Client: The target is a MoaD/ThiS family protein from Pseudomonadota: MKVTVKLFALLGRYLPAGALDNAAELDVDEGATPVEVIRRLNVPEAHCHLVLINGHFVPPGERGTVRLNGNDVLAIWPPVAGG

The starting binder is an antibody Fv: VH: EVQLQQSGAELVKPGASVKLSCTASGFDLKFQMMHWVKQRPEQGLEWIGRIITLVNDIKYDPKFQGKATITADTSSNTAYLQLSSLTSEDTAVYYCARFGYFGYWGQGTTLTVSS VL: DIVLTQSQKFMSTSVGDRVSVTCKASQNIGYVLAWYQQKPGQSPKALIYSATNRASGVPDRFTGSGSGTDFTLTISNVQSEDLAEYFCQQDYSDLVTFGGGTKLEIK

Modelled complex:
Amino acid sequence: MKVTVKLFALLGRYLPAGALDNAAELDVDEGATPVEVIRRLNVPEAHCHLVLINGHFVPPGERGTVRLNGNDVLAIWPPVAGG
Amino acid sequence: EVQLQQSGAELVKPGASVKLSCTASGFDLKFQMMHWVKQRPEQGLEWIGRIITLVNDIKYDPKFQGKATITADTSSNTAYLQLSSLTSEDTAVYYCARFGYFGYWGQGTTLTVSS
Amino acid sequence: DIVLTQSQKFMSTSVGDRVSVTCKASQNIGYVLAWYQQKPGQSPKALIYSATNRASGVPDRFTGSGSGTDFTLTISNVQSEDLAEYFCQQDYSDLVTFGGGTKLEIK
């Protein structure tokens, strides 16, 4: 399935080559979790402070169990979102 | 139930400033992106900017840089839009909005700038 | 900036008809497109998010389709209450933009 991942601030360094702005489209397994996507992109989990799925906040304890659906937008911010 | 309650209509003179408010209920503004949108009859919808208070991340459309200031107060669950150096071009309806799965728009605040 | 073009500013239809509102993006935005309905005198209401997903409480006669640069909102079995202006919106970039709108008239 396809999902869009948005990595903000310095997390943008973990996007695949050819990413536009701070976003990239990924092909992931059906029912993938945010933690699985974070790990696939080699983003340290400690740097994932704010996580939204389609604008909805996902608490840390749910990031390993909540499942993404096709066309979802996964947005991630680090603890300090400076320019 | 998600609700966005905006402040009442404003009638102001050119050159003044105004601060519009948007109080959220049914969710914690601290963890959500809040957007501001301007609407004029002939101009459609114009995105002003957004704030995410948890990470203190604020972004503006370049057209509103210097005109608009977006802030929030998590203790009152309220977002604010301040508009400065008002002109007739600022006469519009202003919306606060949440996008995505739980997308919801406030009722809008009519701002009239008249001499 | 990502420009969204709604080529038809006005459309006219009748109750029971099927109508399609189009939106073209100036670059590939994947599926990150939403549709909003604004009835006269009201604030916008979310219809579609992520190009194809109906927002909560939206009737099945509203269908979103497309990806990349070409998107369509289809209204089947048009009802008189569908008299509104329809806007597309992208949130792929961190600079949100809207289409110019399409006003739907019901004969």

Where does it sit?

Consultant: Across the target's strands and adjoining loops. The heavy chain (HC) covers Leu50, Trp77 and the Asn54–Phe57 loop; the light chain (LC) meets Thr4, Lys6, Phe8, Leu20 and Asn71. Numbering is sequential along each chain, and residues without HC or LC are the target's. All structures and binding changes here are computed, not measured.

Client: HC Ile52 and HC Val55 touch Leu50 and Trp77; LC Tyr92 touches Thr4, Lys6, Leu20 and Ala23. How would binding shift with HC I52W/V55S and LC Y92W?

Consultant: It is predicted to weaken sharply, with no reliable pose. Two tryptophans may crowd the interface, so the baseline stays.

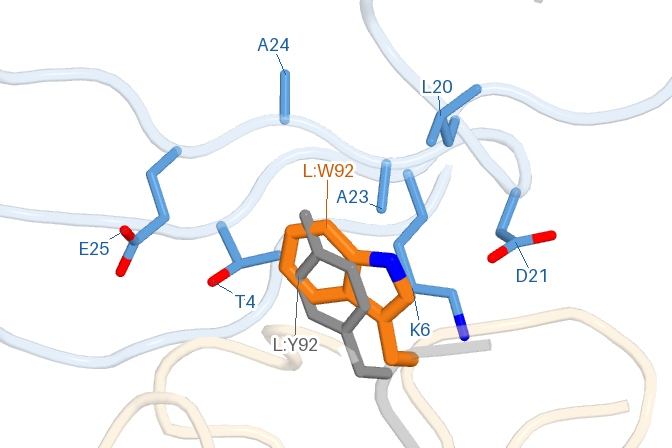
LC Y92W near Thr4, Lys6 and Leu20, with the old side chain gray, the new orange and the target blue. Here and below, any dashes link polar atoms that lie close in one sampled model; only those that persist from model to model count as bonds in the text.

Client: HC Phe102 rests on His56. Is the HC I52S/F102L variant less sticky?

Consultant: Yes, far less in the prediction, and its placement is uncertain. Serine probably cannot replace isoleucine's hydrophobic cover over Leu50 and Trp77.

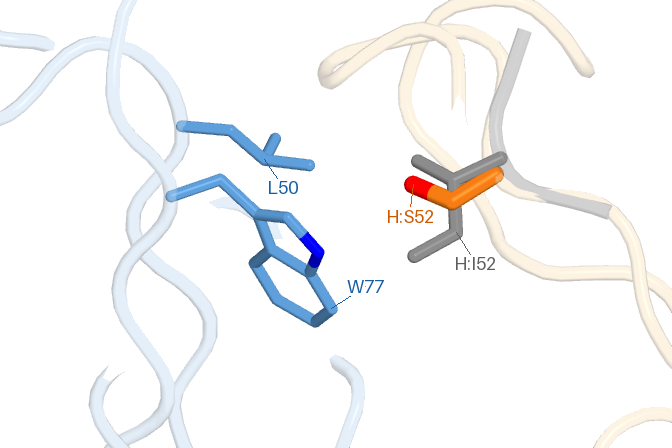
HC I52S laid onto the baseline pose, beside Leu50 and Trp77.

Client: HC Phe99 grazes Asn54 and Gly55, and framework LC Tyr49 grazes Asn54. Should HC F99Y with LC Y49V be avoided?

Consultant: Yes, predicted binding drops steeply. LC Val49 loses touch, HC Tyr99 still only grazes, and HC Tyr101 gains packing on Asn54. Such small changes don't explain the drop.

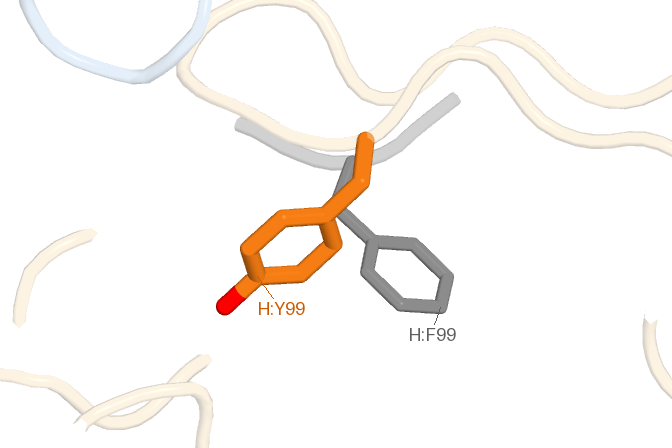
HC F99Y, with no target residue near enough to draw.

Client: HC Tyr101 hydrogen-bonds to Asn54, backbone to backbone; LC Val32 touches Thr4 and Val73. After HC Y101L and LC V32A, is binding more or less avid?

Consultant: Less, the model suggests. The pose changes, HC Leu101 meets Pro79, and LC Ala32 holds nothing, perhaps being too short.

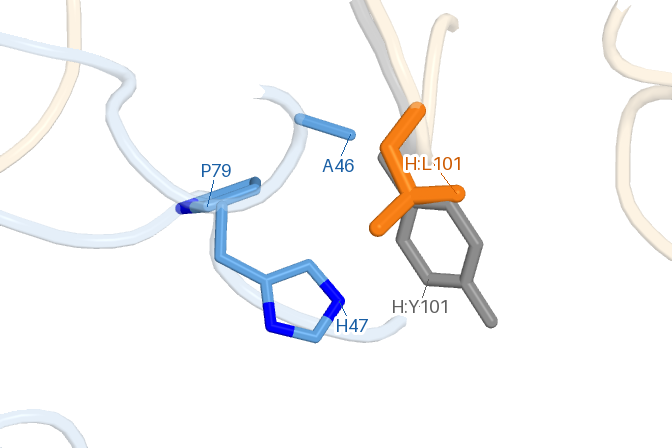
HC Y101L near His47 and Pro79, with the old binder laid onto the new pose.

Client: How would LC Y49D/Y92N, replacing the rings by Asn54 and Leu20, shift binding?

Consultant: Expect a large loss; no convincing pose emerges. Small polar groups probably cannot supply the rings' packing surface.

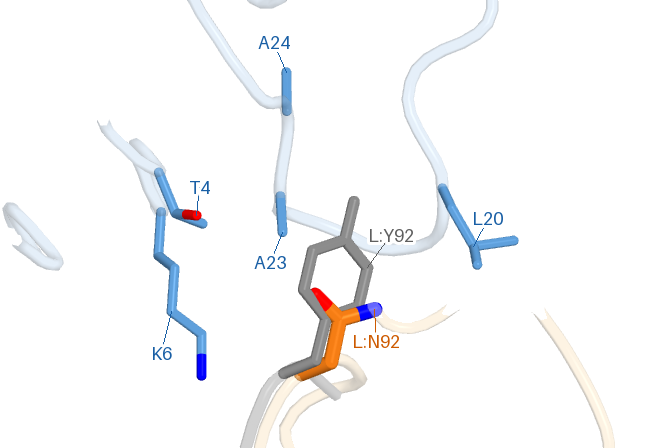
LC Y92N laid onto the baseline pose, near Thr4, Lys6 and Leu20.

Client: Is HC Y101A/F102L, at the Asn54 and His56 contacts, less sticky?

Consultant: No, about equally sticky by prediction, so the baseline stays. HC Ala101 keeps the backbone bond, which needs no ring, and HC Leu102 still covers His56.

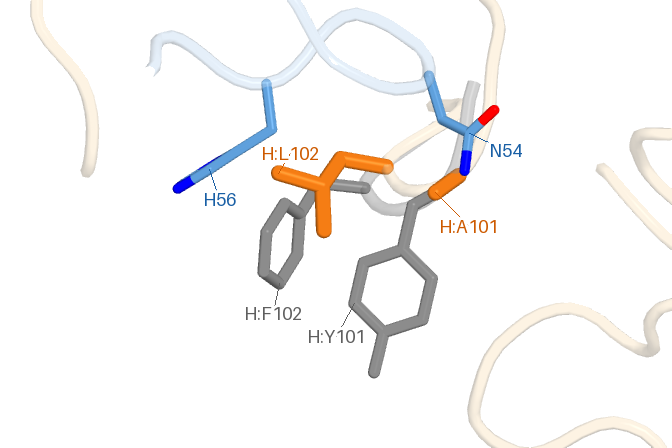
HC Y101A/F102L beside Asn54 and His56.

Client: LC Tyr31 leans on Asn71, and LC Ser93 skims Lys6 and Asp21. Should LC Y31F/S93T be avoided?

Consultant: No, it boosts predicted binding and becomes the baseline. LC Phe31 keeps Asn71 without a hydroxyl, while LC Thr93 packs against Leu20 and Asp21. The added methyl may help, though neither edit is isolated.

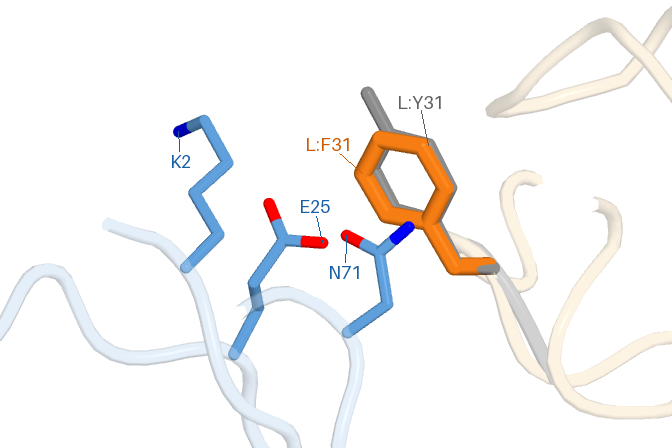
LC Y31F near Lys2, Glu25 and Asn71.

Client: LC Ser50 hydrogen-bonds to Asn71's backbone. With its neighbor by Asn54 and that new threonine also changed, is LC Y49Q/S50T/T93Y more or less avid?

Consultant: Less avid, as modelled. LC Gln49 loses contact and LC Thr50 trades the bond for packing. LC Tyr93 reaches Ala23 but may crowd its neighbors: LC Tyr92 loses Leu20, and LC Asp94 loses a backbone bond to Asp21.

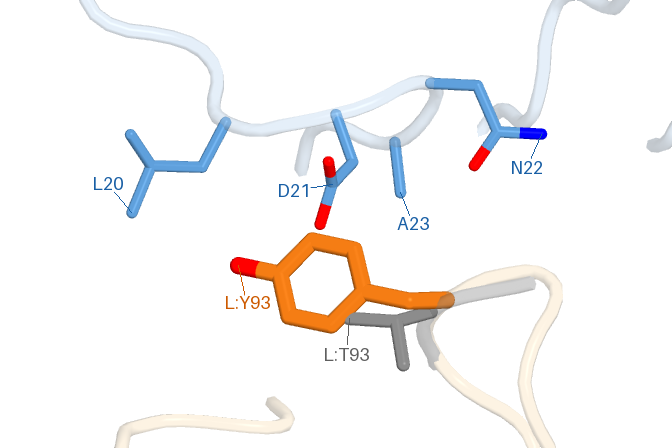
LC T93Y beside Leu20, Asp21 and Ala23.

Client: How would LC F31G/V32F, at the Asn71 and Thr4/Val73 contacts, shift binding?

Consultant: It would likely weaken greatly in this model. The binder repositions, with LC Gly31 free and LC Phe32 on Pro60. A ring may not fit the valine's space.

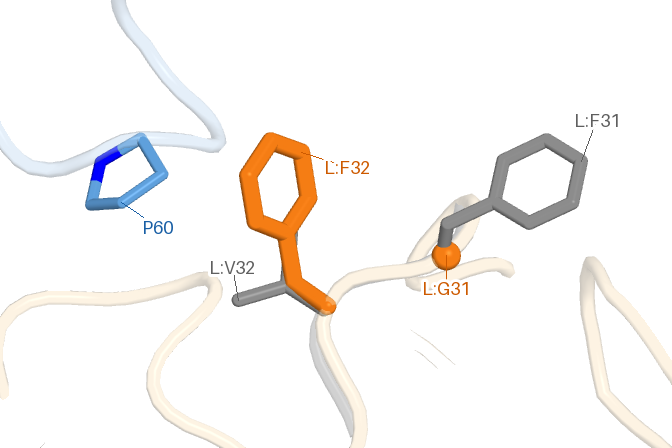
LC F31G/V32F near Pro60, with the old binder laid onto the new pose.

Client: Both LC Val32 and LC Tyr92 touch Thr4. Is LC V32S/Y92V less sticky?

Consultant: Yes, according to the prediction. LC Ser32 merely brushes Thr4, and LC Val92 keeps only Leu20. New hydrogen bonds to Asn71 apparently cannot repay the lost packing.

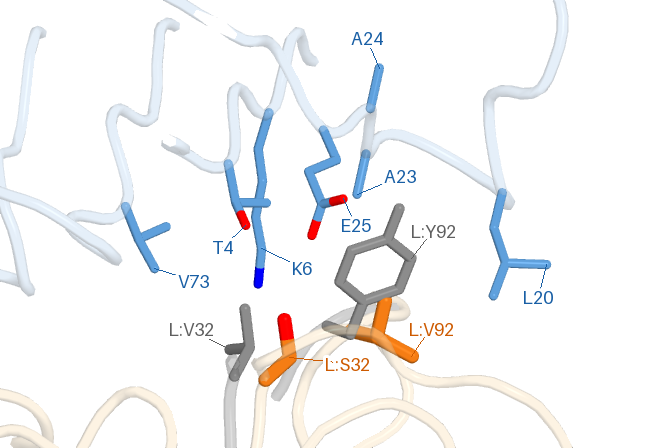
LC V32S/Y92V near Thr4, Lys6, Leu20 and Val73.

Client: HC Met33 touches Trp77, and LC Ser50 bonds to Asn71. Should HC M33L with LC S50T be avoided?

Consultant: No, computed binding improves, making this the baseline. HC Leu33 covers both Leu52 and Trp77, LC Thr50 packs on Asn71, and LC Tyr49 settles against Asn54. Branched leucine plausibly fills the hydrophobic patch better, but the credit is shared.

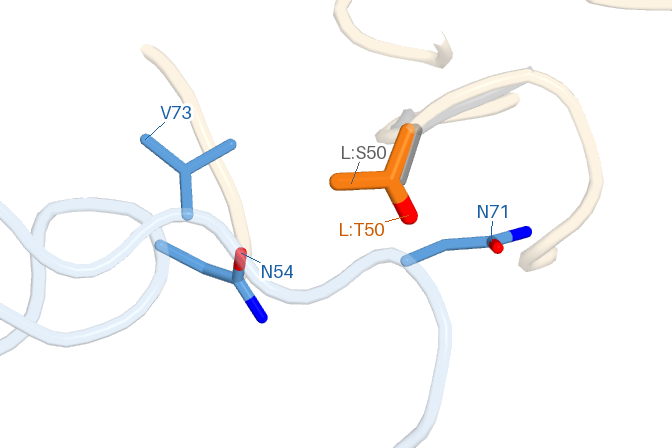
LC S50T near Asn54, Asn71 and Val73.

Client: HC Arg50 skims Phe8, while LC Asp94 touches Phe8 and Asp21. Replacing these and the new leucine, is HC L33D/R50N with LC D94E more or less avid?

Consultant: Far less, by prediction. Both HC positions lose contact, and LC Glu94 adds Asn22 but brings its charge near Asp21. Repulsion and lost hydrophobic packing probably combine.

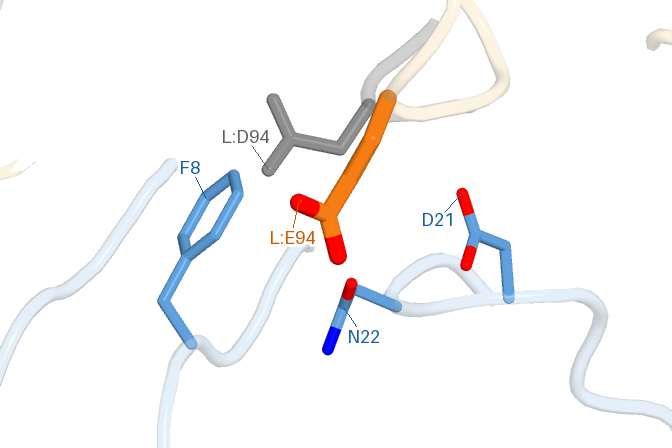
LC D94E beside Phe8, Asp21 and Asn22.

Client: How would LC V32I/T50S, at the Thr4/Val73 and Asn71 contacts, shift binding?

Consultant: The model expects a steep fall. LC Ile32 keeps only Val73, LC Ser50 scarcely reaches Asn71, and LC Asp91 loses its salt bridge to Lys6. Even an extra carbon may disturb the chain's seating.

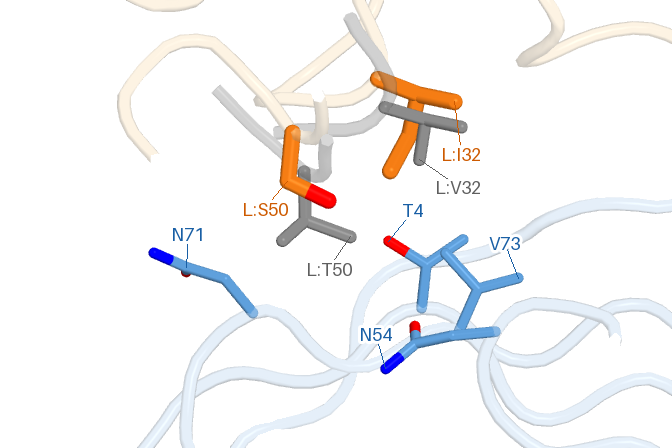
LC V32I/T50S near Thr4, Asn71 and Val73.

Client: Is HC L33I/R50K with LC T50R, facing Trp77, Phe8 and Asn71 respectively, less sticky?

Consultant: Yes, much less as computed, with no dependable pose. Arginine may be too long beside Asn71, but the cause is unresolved.

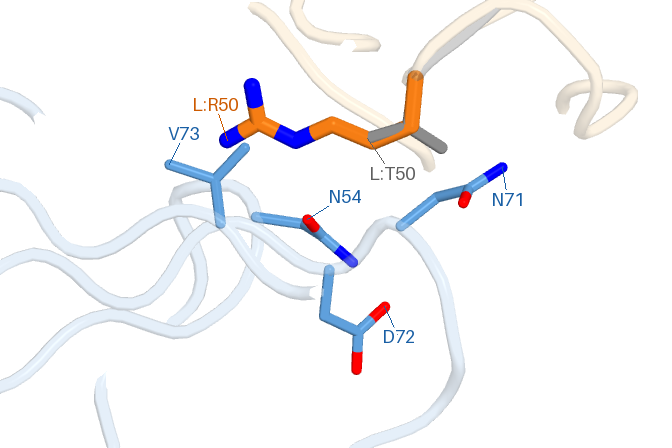
LC T50R laid onto the baseline pose, near Asn54, Asn71 and Val73.

Client: HC Val55 covers Leu50 and Trp77; LC Asn28 has no lasting contact. Should HC V55L with LC N28Y be avoided?

Consultant: Yes, predicted binding drops. LC Tyr28 hydrogen-bonds to Glu25, but HC Leu55 and HC Ile52 lose Leu50, and HC Leu33 loses Leu52. The longer side chain may pry this patch open.

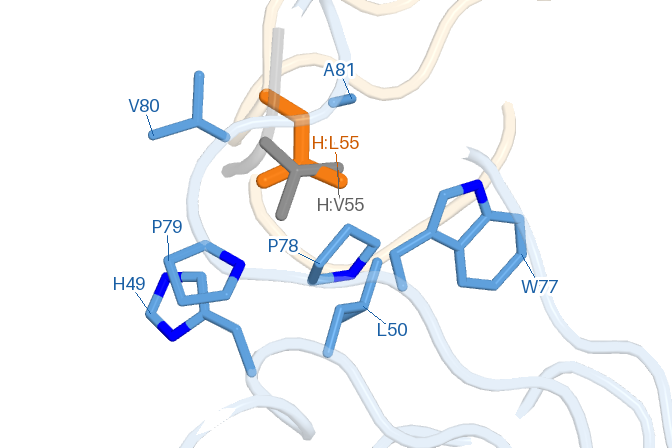
HC V55L near Leu50, Trp77 and Val80.

Client: HC Phe31 touches Phe57, and LC Gly30 grazes Glu25. Changing these and that same valine, is HC F31Y/V55M with LC G30D more or less avid?

Consultant: Much less, the model indicates. HC Tyr31 keeps Phe57 and HC Met55 adds His49 and Val80, yet neighbors lose packing. LC Asp30 bonds to Thr4 but probably repels Glu25.

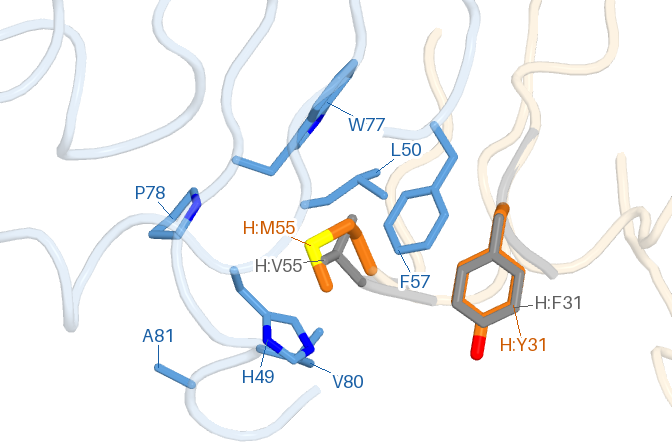
HC F31Y/V55M near His49, Leu50, Phe57 and Trp77.

Client: How would HC V55G/F102S, at the Leu50/Trp77 and His56 contacts, shift binding?

Consultant: Predicted binding weakens greatly. HC Gly55 only skims Pro79 and Ala81, and HC Ser102 leaves His56. Both seem too small to pack.

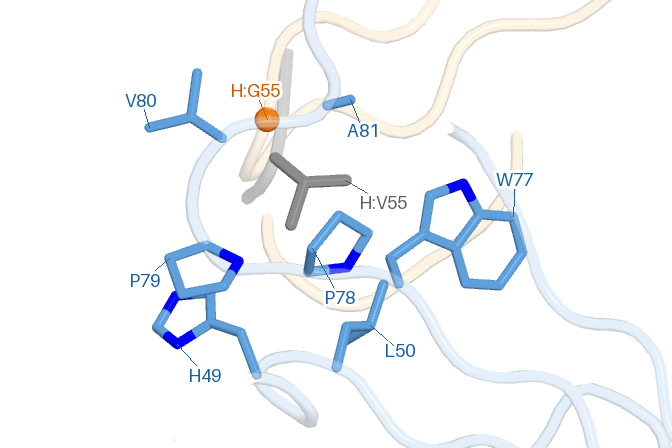
HC V55G near Leu50, Trp77, Pro79 and Ala81.

Client: HC Leu54 touches His49 and Leu50, HC Gly100 grazes Asn54, and LC Val96 has no stable contact. Is HC L54N/G100Y with LC V96L less sticky?

Consultant: No, it is predicted to be stickier and becomes the baseline. HC Asn54 hydrogen-bonds to His49 while keeping Leu50, HC Tyr100 covers Asn54 and Gly55, and LC Leu96 stays clear. These gains may outweigh the backbone bonds lost by HC Tyr101 and LC Tyr92.

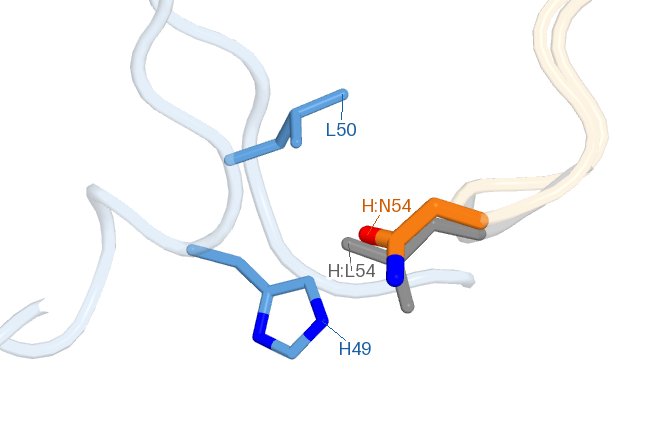
HC L54N beside His49 and Leu50.

Client: Which design is best overall?

Consultant: That one, carrying HC M33L/L54N/G100Y and LC Y31F/S50T/S93T/V96L. Its interface is confidently modelled and its predicted binding far exceeds the start's: VH: EVQLQQSGAELVKPGASVKLSCTASGFDLKFQLMHWVKQRPEQGLEWIGRIITNVNDIKYDPKFQGKATITADTSSNTAYLQLSSLTSEDTAVYYCARFYYFGYWGQGTTLTVSS VL: DIVLTQSQKFMSTSVGDRVSVTCKASQNIGFVLAWYQQKPGQSPKALIYTATNRASGVPDRFTGSGSGTDFTLTISNVQSEDLAEYFCQQDYTDLLTFGGGTKLEIK

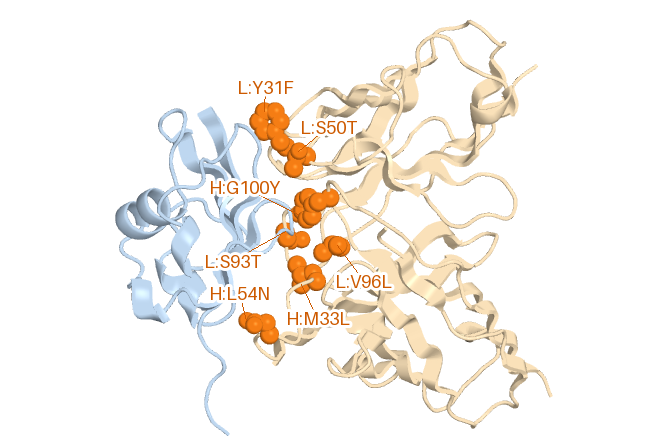
The final complex, target pale blue and binder pale orange, with changed side chains as orange spheres.

Client: What does this target want?

Consultant: The predictions favor snug hydrophobic cover of Leu50, Leu52 and Trp77 by HC Leu33, HC Ile52 and HC Val55, edged by hydrogen bonds from HC Asn54 and HC Asp57. The Asn54–Phe57 loop suits rings at HC 31, HC 100 and LC 49, with phenylalanine or leucine at HC 102.

Elsewhere they favor LC Val32 on Thr4 and Val73, LC Phe31 by Asn71, LC Asp91 paired with Lys6, LC Tyr92 and LC Thr93 on Leu20, and LC Asp94 on Phe8.

They discourage resizing HC Ile52, HC Val55, LC Val32 or LC Tyr92, and pushing acidic groups toward Asp21 or Glu25. Since the edits come in groups, each single-position preference remains an inference.